Changing a nanobody against a DUF4880 domain-containing protein

The target is a DUF4880 domain-containing protein from Burkholderiales: MTQEQDDPIWSTAWQWVQREYDHESFDARARAEMTAWLLADPLHRKAYDRAARLWLLAGLVPPAATE

The starting binder is a nanobody, numbered sequentially along its chain: DVQLVESGGGLVQPGGSLRLSCAYSGSGSTLVRMDWYRQAPGKERELVAGIMIRLRPSADSTNYADSVKGRFTISRDSAKNTVYLQMNSLKPEDTAVYYCNARVVRNRELYDYWGQGTQVTVSS

Predicted starting complex, target first:
Amino acid sequence: MTQEQDDPIWSTAWQWVQREYDHESFDARARAEMTAWLLADPLHRKAYDRAARLWLLAGLVPPAATE
Amino acid sequence: DVQLVESGGGLVQPGGSLRLSCAYSGSGSTLVRMDWYRQAPGKERELVAGIMIRLRPSADSTNYADSVKGRFTISRDSAKNTVYLQMNSLKPEDTAVYYCNARVVRNRELYDYWGQGTQVTVSS
């Protein structure tokens, strides 16, 4: 069994996070569409929350020096 | 599998220029940030410049260490996962091994990958 069964949900959530963060192009119509998608399924909300956290971490915390 | 390929280092005289490249490849992953670090002998590795990869390349955000602002420019090729560091007005204190770091999302997790490093030497 592969992890790819929820790839479409994850891919969509990731795209919403990316679009939302691009403030210049994320208008009220896009926000309404995203909200409807988030409300349609608890798995959508869960994927979005994870994606948003990862995006925040990627932008706020520089990588630690590693060997 | 993830691959990072660095190039562009070398020996240059003070006031000269070099352009470093870092190319990322990896299926099943999404590149979200690339950074250039440098480390001189006996010093800690320090961030030089970084770029957040946005949905549209024109929306990318960049940041620089104070010591390189106005001299170094980080950019990327909109058609590929390749990031460049244009280094102008080089000084002896810029001498270091330069490393690229790619921060990616894969399998709903955040990973950092490091290049092997490329030597930049600024000397008469």

All structures and binding effects here are computed, not measured.

Hypothetically, would changing the binder's L to S at position 55, R to F at 103 and R to M at 108 make it worse or better? In CDR2, L55 lies against target Q18 and R19. In CDR3, R103 hydrogen-bonds to the target backbone at A58 and V61, and R108 rests on target W10. The prediction is far worse, and the starting design remains our reference. The mutant finds no reliable placement, so we cannot tell which change is responsible.

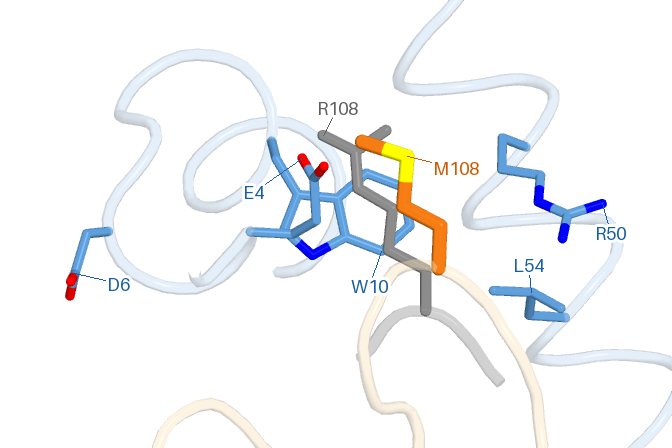
R to M at position 108 near target W10 and R50, with the old side chain gray, the new one orange and target residues blue. In every panel, a dashed line is a polar contact in that particular model; the description keeps to bonds found in a majority of the models.

If we introduce R to Y at 54, L to Y at 55 and R to S at 106, should we expect improvement? R54 touches target Y21 and W55, L55 touches target Q18 and R19, and R106 has no steady partner. Yes, improvement is expected, and this mutant becomes the reference. Y54 adds contact with target Q18 and D22, Y55 hydrogen-bonds to target D22 and S25, and S106 only grazes the target. Tyrosine probably suits this patch by offering both a broad ring and a hydroxyl.

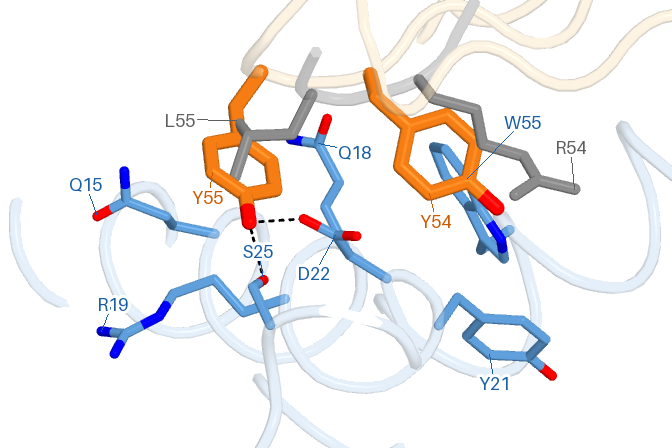
R to Y at 54 and L to Y at 55, with target Q18, Y21, D22 and S25.

Should G to I at 28, D to Y at 35 and Y to W at 55 be considered a downgrade? G28 and D35, in CDR1, contribute little contact, while Y55 holds those new hydrogen bonds. Yes, a large downgrade is predicted. Binder Y35 reaches target P63, but the tryptophan keeps only target Q18, so losing the tyrosine's polar contacts is a likely cause.

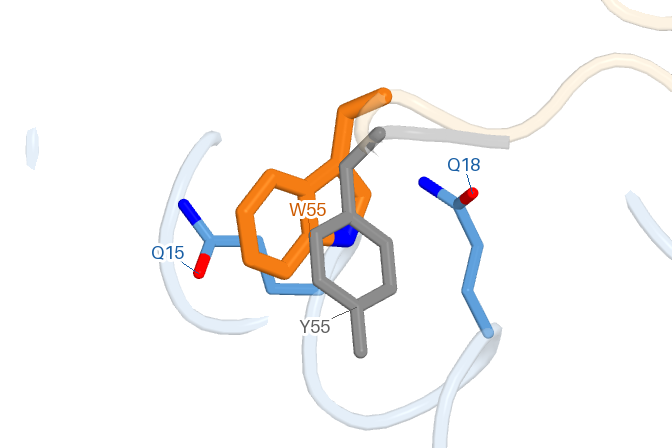
Y to W at 55 near target Q15 and Q18, with the old binder laid onto the new pose.

Does binding survive G to S at 28, Y to L at 54 and D to E at 112? Only Y54 has substantial contacts, with target Q18, Y21, D22 and W55. Yes, predicted binding is about the same, and we keep the reference. Leucine retains all but Q18, suggesting that a ring is optional here.

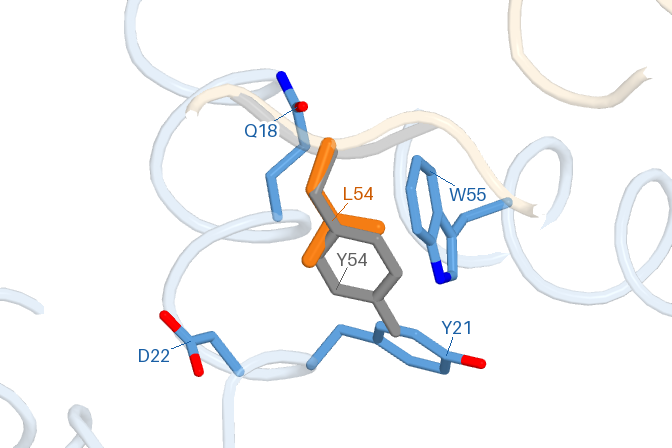
Y to L at 54, with target Q18, Y21, D22 and W55.

Does the binder stick better with S to V at 27, Y to L at 54 and N to H at 101? Y54 covers the patch around target Y21, while S27 and N101 have no steady partners. No, predicted binding is worse. Binder H101 gains target P63, but binder V105 loses target L54, and the leucine misses target D22. Since leucine was just tolerated, suspicion falls on its companions.

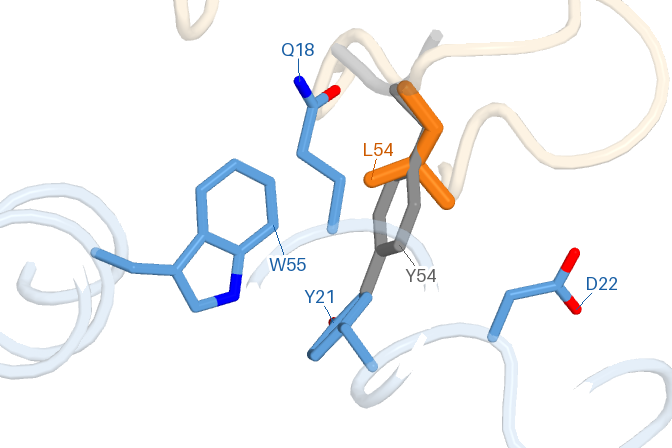
Y to L at 54, beside target Y21 and W55.

Suppose we can afford only mutants that improve binding. Does R to H at 56, R to M at 103 and R to F at 108 qualify? R56 and R108 form salt bridges with target D22 and D7, respectively, and R103 bonds to the target backbone. It doesn't; predicted binding is flat. Those interactions go, but F108 lies against target E4, W10 and R50, and new hydrogen bonds appear elsewhere, perhaps compensating.

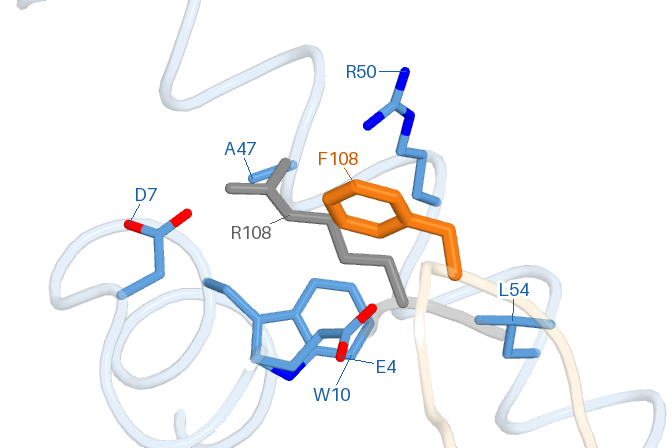
R to F at 108, with target E4, D7, W10 and R50.

Would Y to M at 55, R to S at 56 and V to H at 105 help or hurt? Y55 and R56 both engage target D22, while V105 sits against target W10, W14 and L54. They are predicted to hurt badly, leaving no dependable pose. Plausibly, the mutant gives up its hold on D22 while pushing a polar ring into a hydrophobic patch.

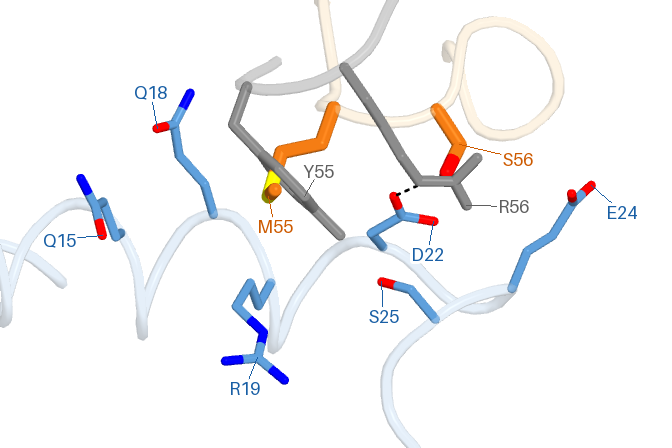
Y to M at 55 and R to S at 56, near target D22 and S25.

Should we expect a gain from R to N at 33, Y to F at 55 and R to D at 103? R33 only brushes the target, Y55 bonds to target D22 and S25, and R103 bonds to the backbone of target L57 and A58. No, expect a steep decline. There is no trustworthy pose to inspect, but phenylalanine lacks the hydroxyl, and aspartate cannot donate hydrogen bonds to backbone carbonyls.

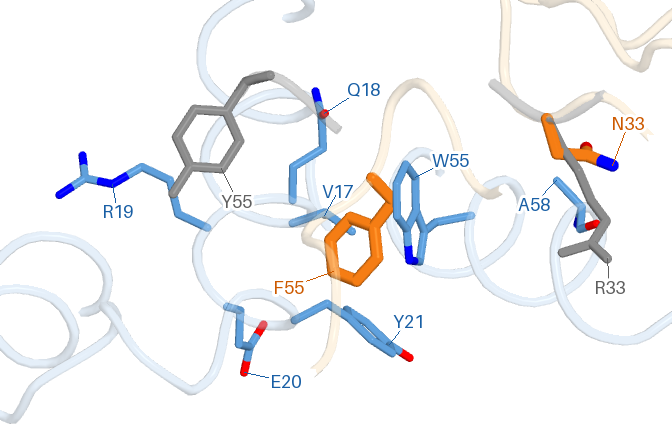
Y to F at 55 and R to N at 33 near target Q18 and W55, with the mutant laid onto the earlier pose.

Is Y to L at 55, R to S at 108 and D to V at 112 a step down? Y55 bonds to target D22 and S25, R108 pairs with target D7, and D112 has no steady contact. Yes, a long step down is predicted. Leucine still touches target Q18 and R19, and serine keeps target W10, but both acidic partners are lost, which may explain the fall.

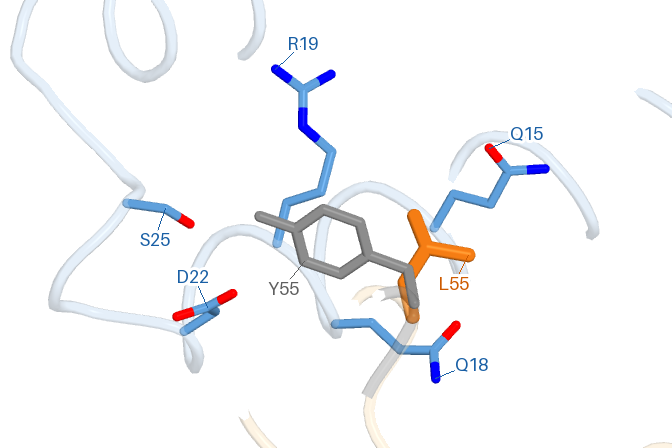
Y to L at 55, with target Q18, R19, D22 and S25.

Does binding stay intact with V to N at 32, Y to L at 54 and N to I at 101? V32 nestles against target W14, W55 and A58, Y54 lies on target Y21, and N101 lacks a steady partner. No, it weakens sharply in the prediction. Asparagine scarcely reaches valine's partners, and a polar amide probably suits them poorly. As with histidine at 101, isoleucine gains target P63 while binder V105 loses target L54.

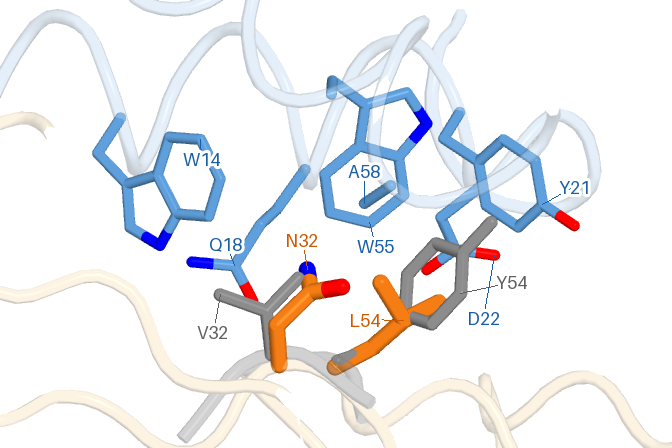
V to N at 32 and Y to L at 54, with target W14, Y21 and W55.

Do V to A at 32, Y to I at 54 and R to S at 56 tighten the grip? V32 and Y54 share target W55, and R56 pairs with target D22. No, predicted binding is much worse, with no convincing placement. Shrinking these side chains together may remove too much support.

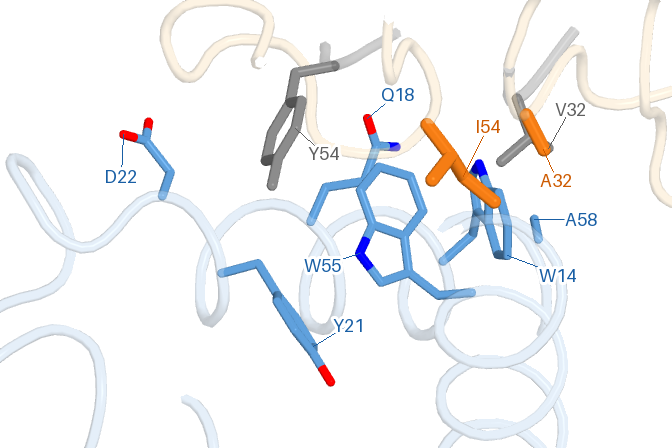
V to A at 32 and Y to I at 54 near target W14 and W55, with the mutant laid onto the earlier pose.

Would M to F at 52, Y to S at 54 and A to M at 59 earn a place in our budget? M52 touches target W55, A58 and G59, Y54 spans target Y21 and W55, and A59 touches target D22. No, predicted binding drops a long way. F52 keeps its partners and M59 adds target Y21, but S54 hardly reaches anything, suggesting that position 54 needs bulk.

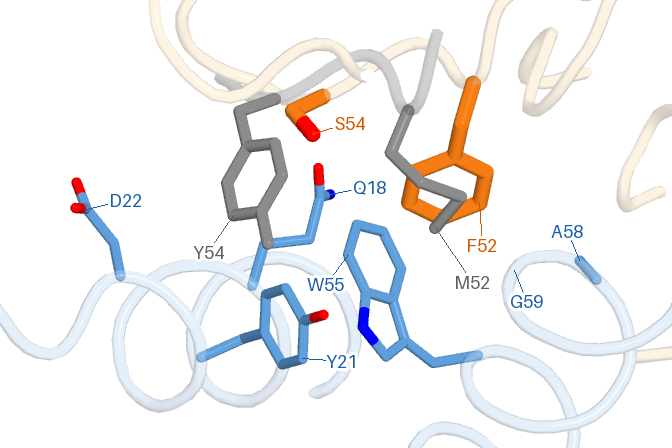
M to F at 52 and Y to S at 54, with target Y21, W55 and A58.

Would S to V at 29, A to P at 59 and D to A at 112 leave the binder better or worse? S29 skims target E4, A59 touches target D22, and D112 has no steady partner. Worse, by prediction. None of the new residues holds a contact. That modest loss hardly explains the result, though proline might distort CDR2.

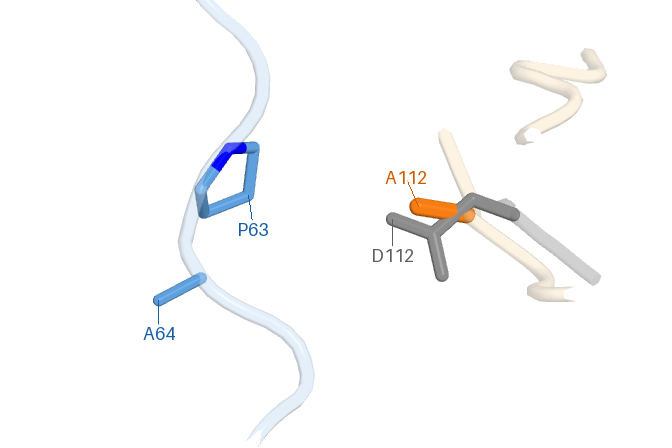
D to A at 112, near target P63 and A64.

If we make V to A at 32, R to K at 56 and D to G at 112, should the binder improve? V32 touches target W14, W55 and A58, R56 pairs with target D22, and D112 sits free. Yes, improvement is expected, and this becomes the reference. A32 keeps only target W14 and G112 makes no steady contact, but K56 retains the salt bridge and adds a hydrogen bond to target S25. Lysine may fit better, though no mutant isolates it.

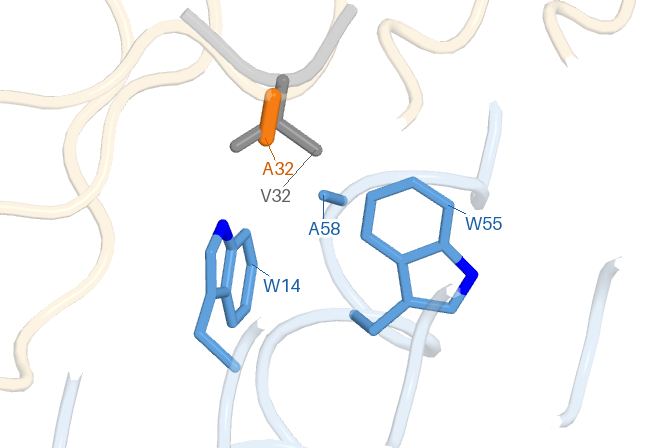
V to A at 32, with target W14, W55 and A58.

Do A to P at 32, Y to F at 55 and R to Y at 103 amount to a downgrade? A32 touches target W14, Y55 bonds to target D22, and R103 bonds to the backbone of target A58 and L60. Yes, a large one is predicted. Proline regains target W55 and A58, but F55 keeps just a backbone bond to target Q18, and Y103 merely touches target A58. The lost hydrogen bonds probably outweigh the added packing.

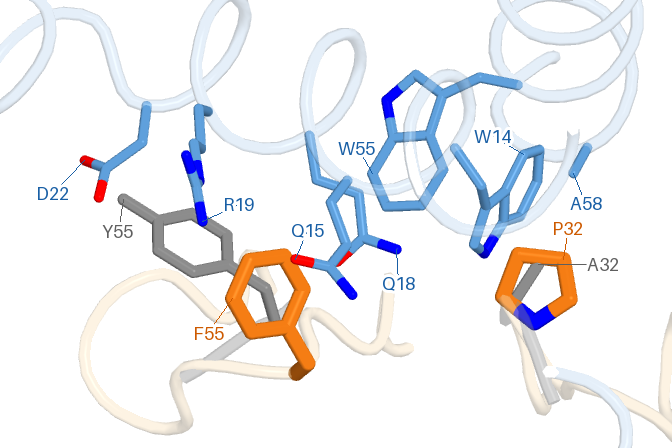
A to P at 32 and Y to F at 55, with target W14, Q18 and D22.

Can binding withstand S to Y at 29, R to L at 108 and L to E at 110? S29 grazes the target's N-terminus, R108 engages target D7, W10 and R50, and L110 covers target L57 and A58. No, predicted binding falls steeply, and no clear pose emerges. Placing a charge against that hydrophobic surface is a plausible cause.

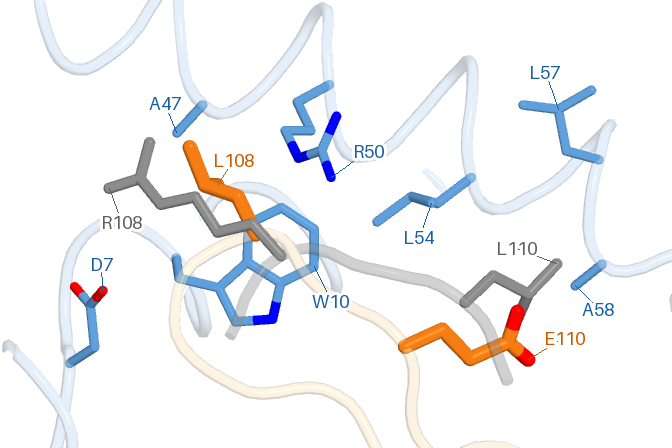
R to L at 108 and L to E at 110, with target D7, W10 and L57.

Will M to R at 52, I to L at 53 and Y to L at 55 make the binder stick better? M52 covers target W55, A58 and G59, I53 makes only glancing contact, and Y55 bonds to target D22. No, predicted binding is far worse. Arginine bonds to target W55's backbone but gives up A58 and G59, while binder positions 54 and 55 both lose target D22, probably loosening CDR2.

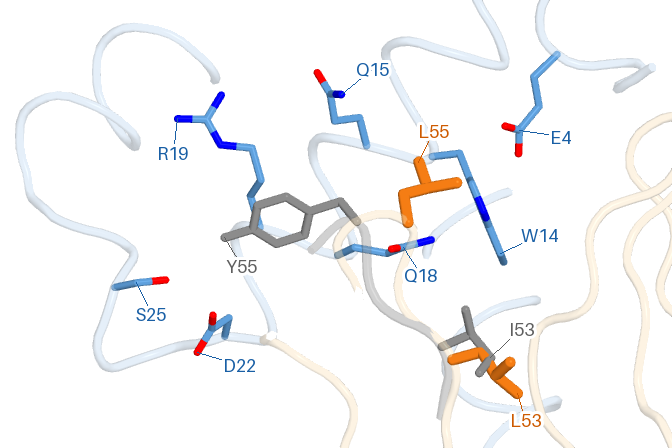
I to L at 53 and Y to L at 55, with target Q15, Q18 and D22.

The best design therefore carries A32, Y54, Y55, K56, S106 and G112. It is predicted to bind far better than the start, with moderate confidence in its modelled interface: DVQLVESGGGLVQPGGSLRLSCAYSGSGSTLARMDWYRQAPGKERELVAGIMIYYKPSADSTNYADSVKGRFTISRDSAKNTVYLQMNSLKPEDTAVYYCNARVVSNRELYGYWGQGTQVTVSS

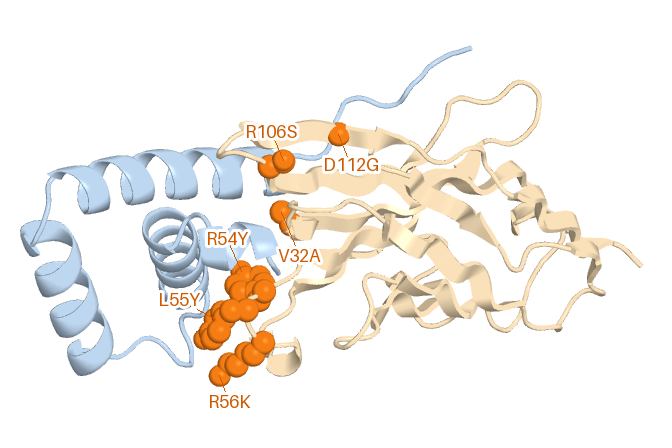
The final complex, with the target pale blue, the binder pale orange and side chains that differ from the start as orange spheres.

What, then, does this target want? The predictions favor a CDR2 with a large side chain at 54, tyrosine or leucine, against target Y21 and W55, followed by tyrosine at 55 and a positive residue at 56 to engage target D22 and S25. Every mutant replacing Y55 fares far worse, although always alongside other changes.

They also favor nonpolar residues at binder positions 32, 52, 105 and 110, covering target W10, W14, L54, W55, L57 and A58. Arginines at 103 and 108 bond to the target backbone and target D7, respectively, though one mutant replaces both without a predicted loss. The changes to avoid appear to be polar or charged groups on the hydrophobic patch, a small residue at 54, and anything that gives up the tyrosine hydroxyl at 55.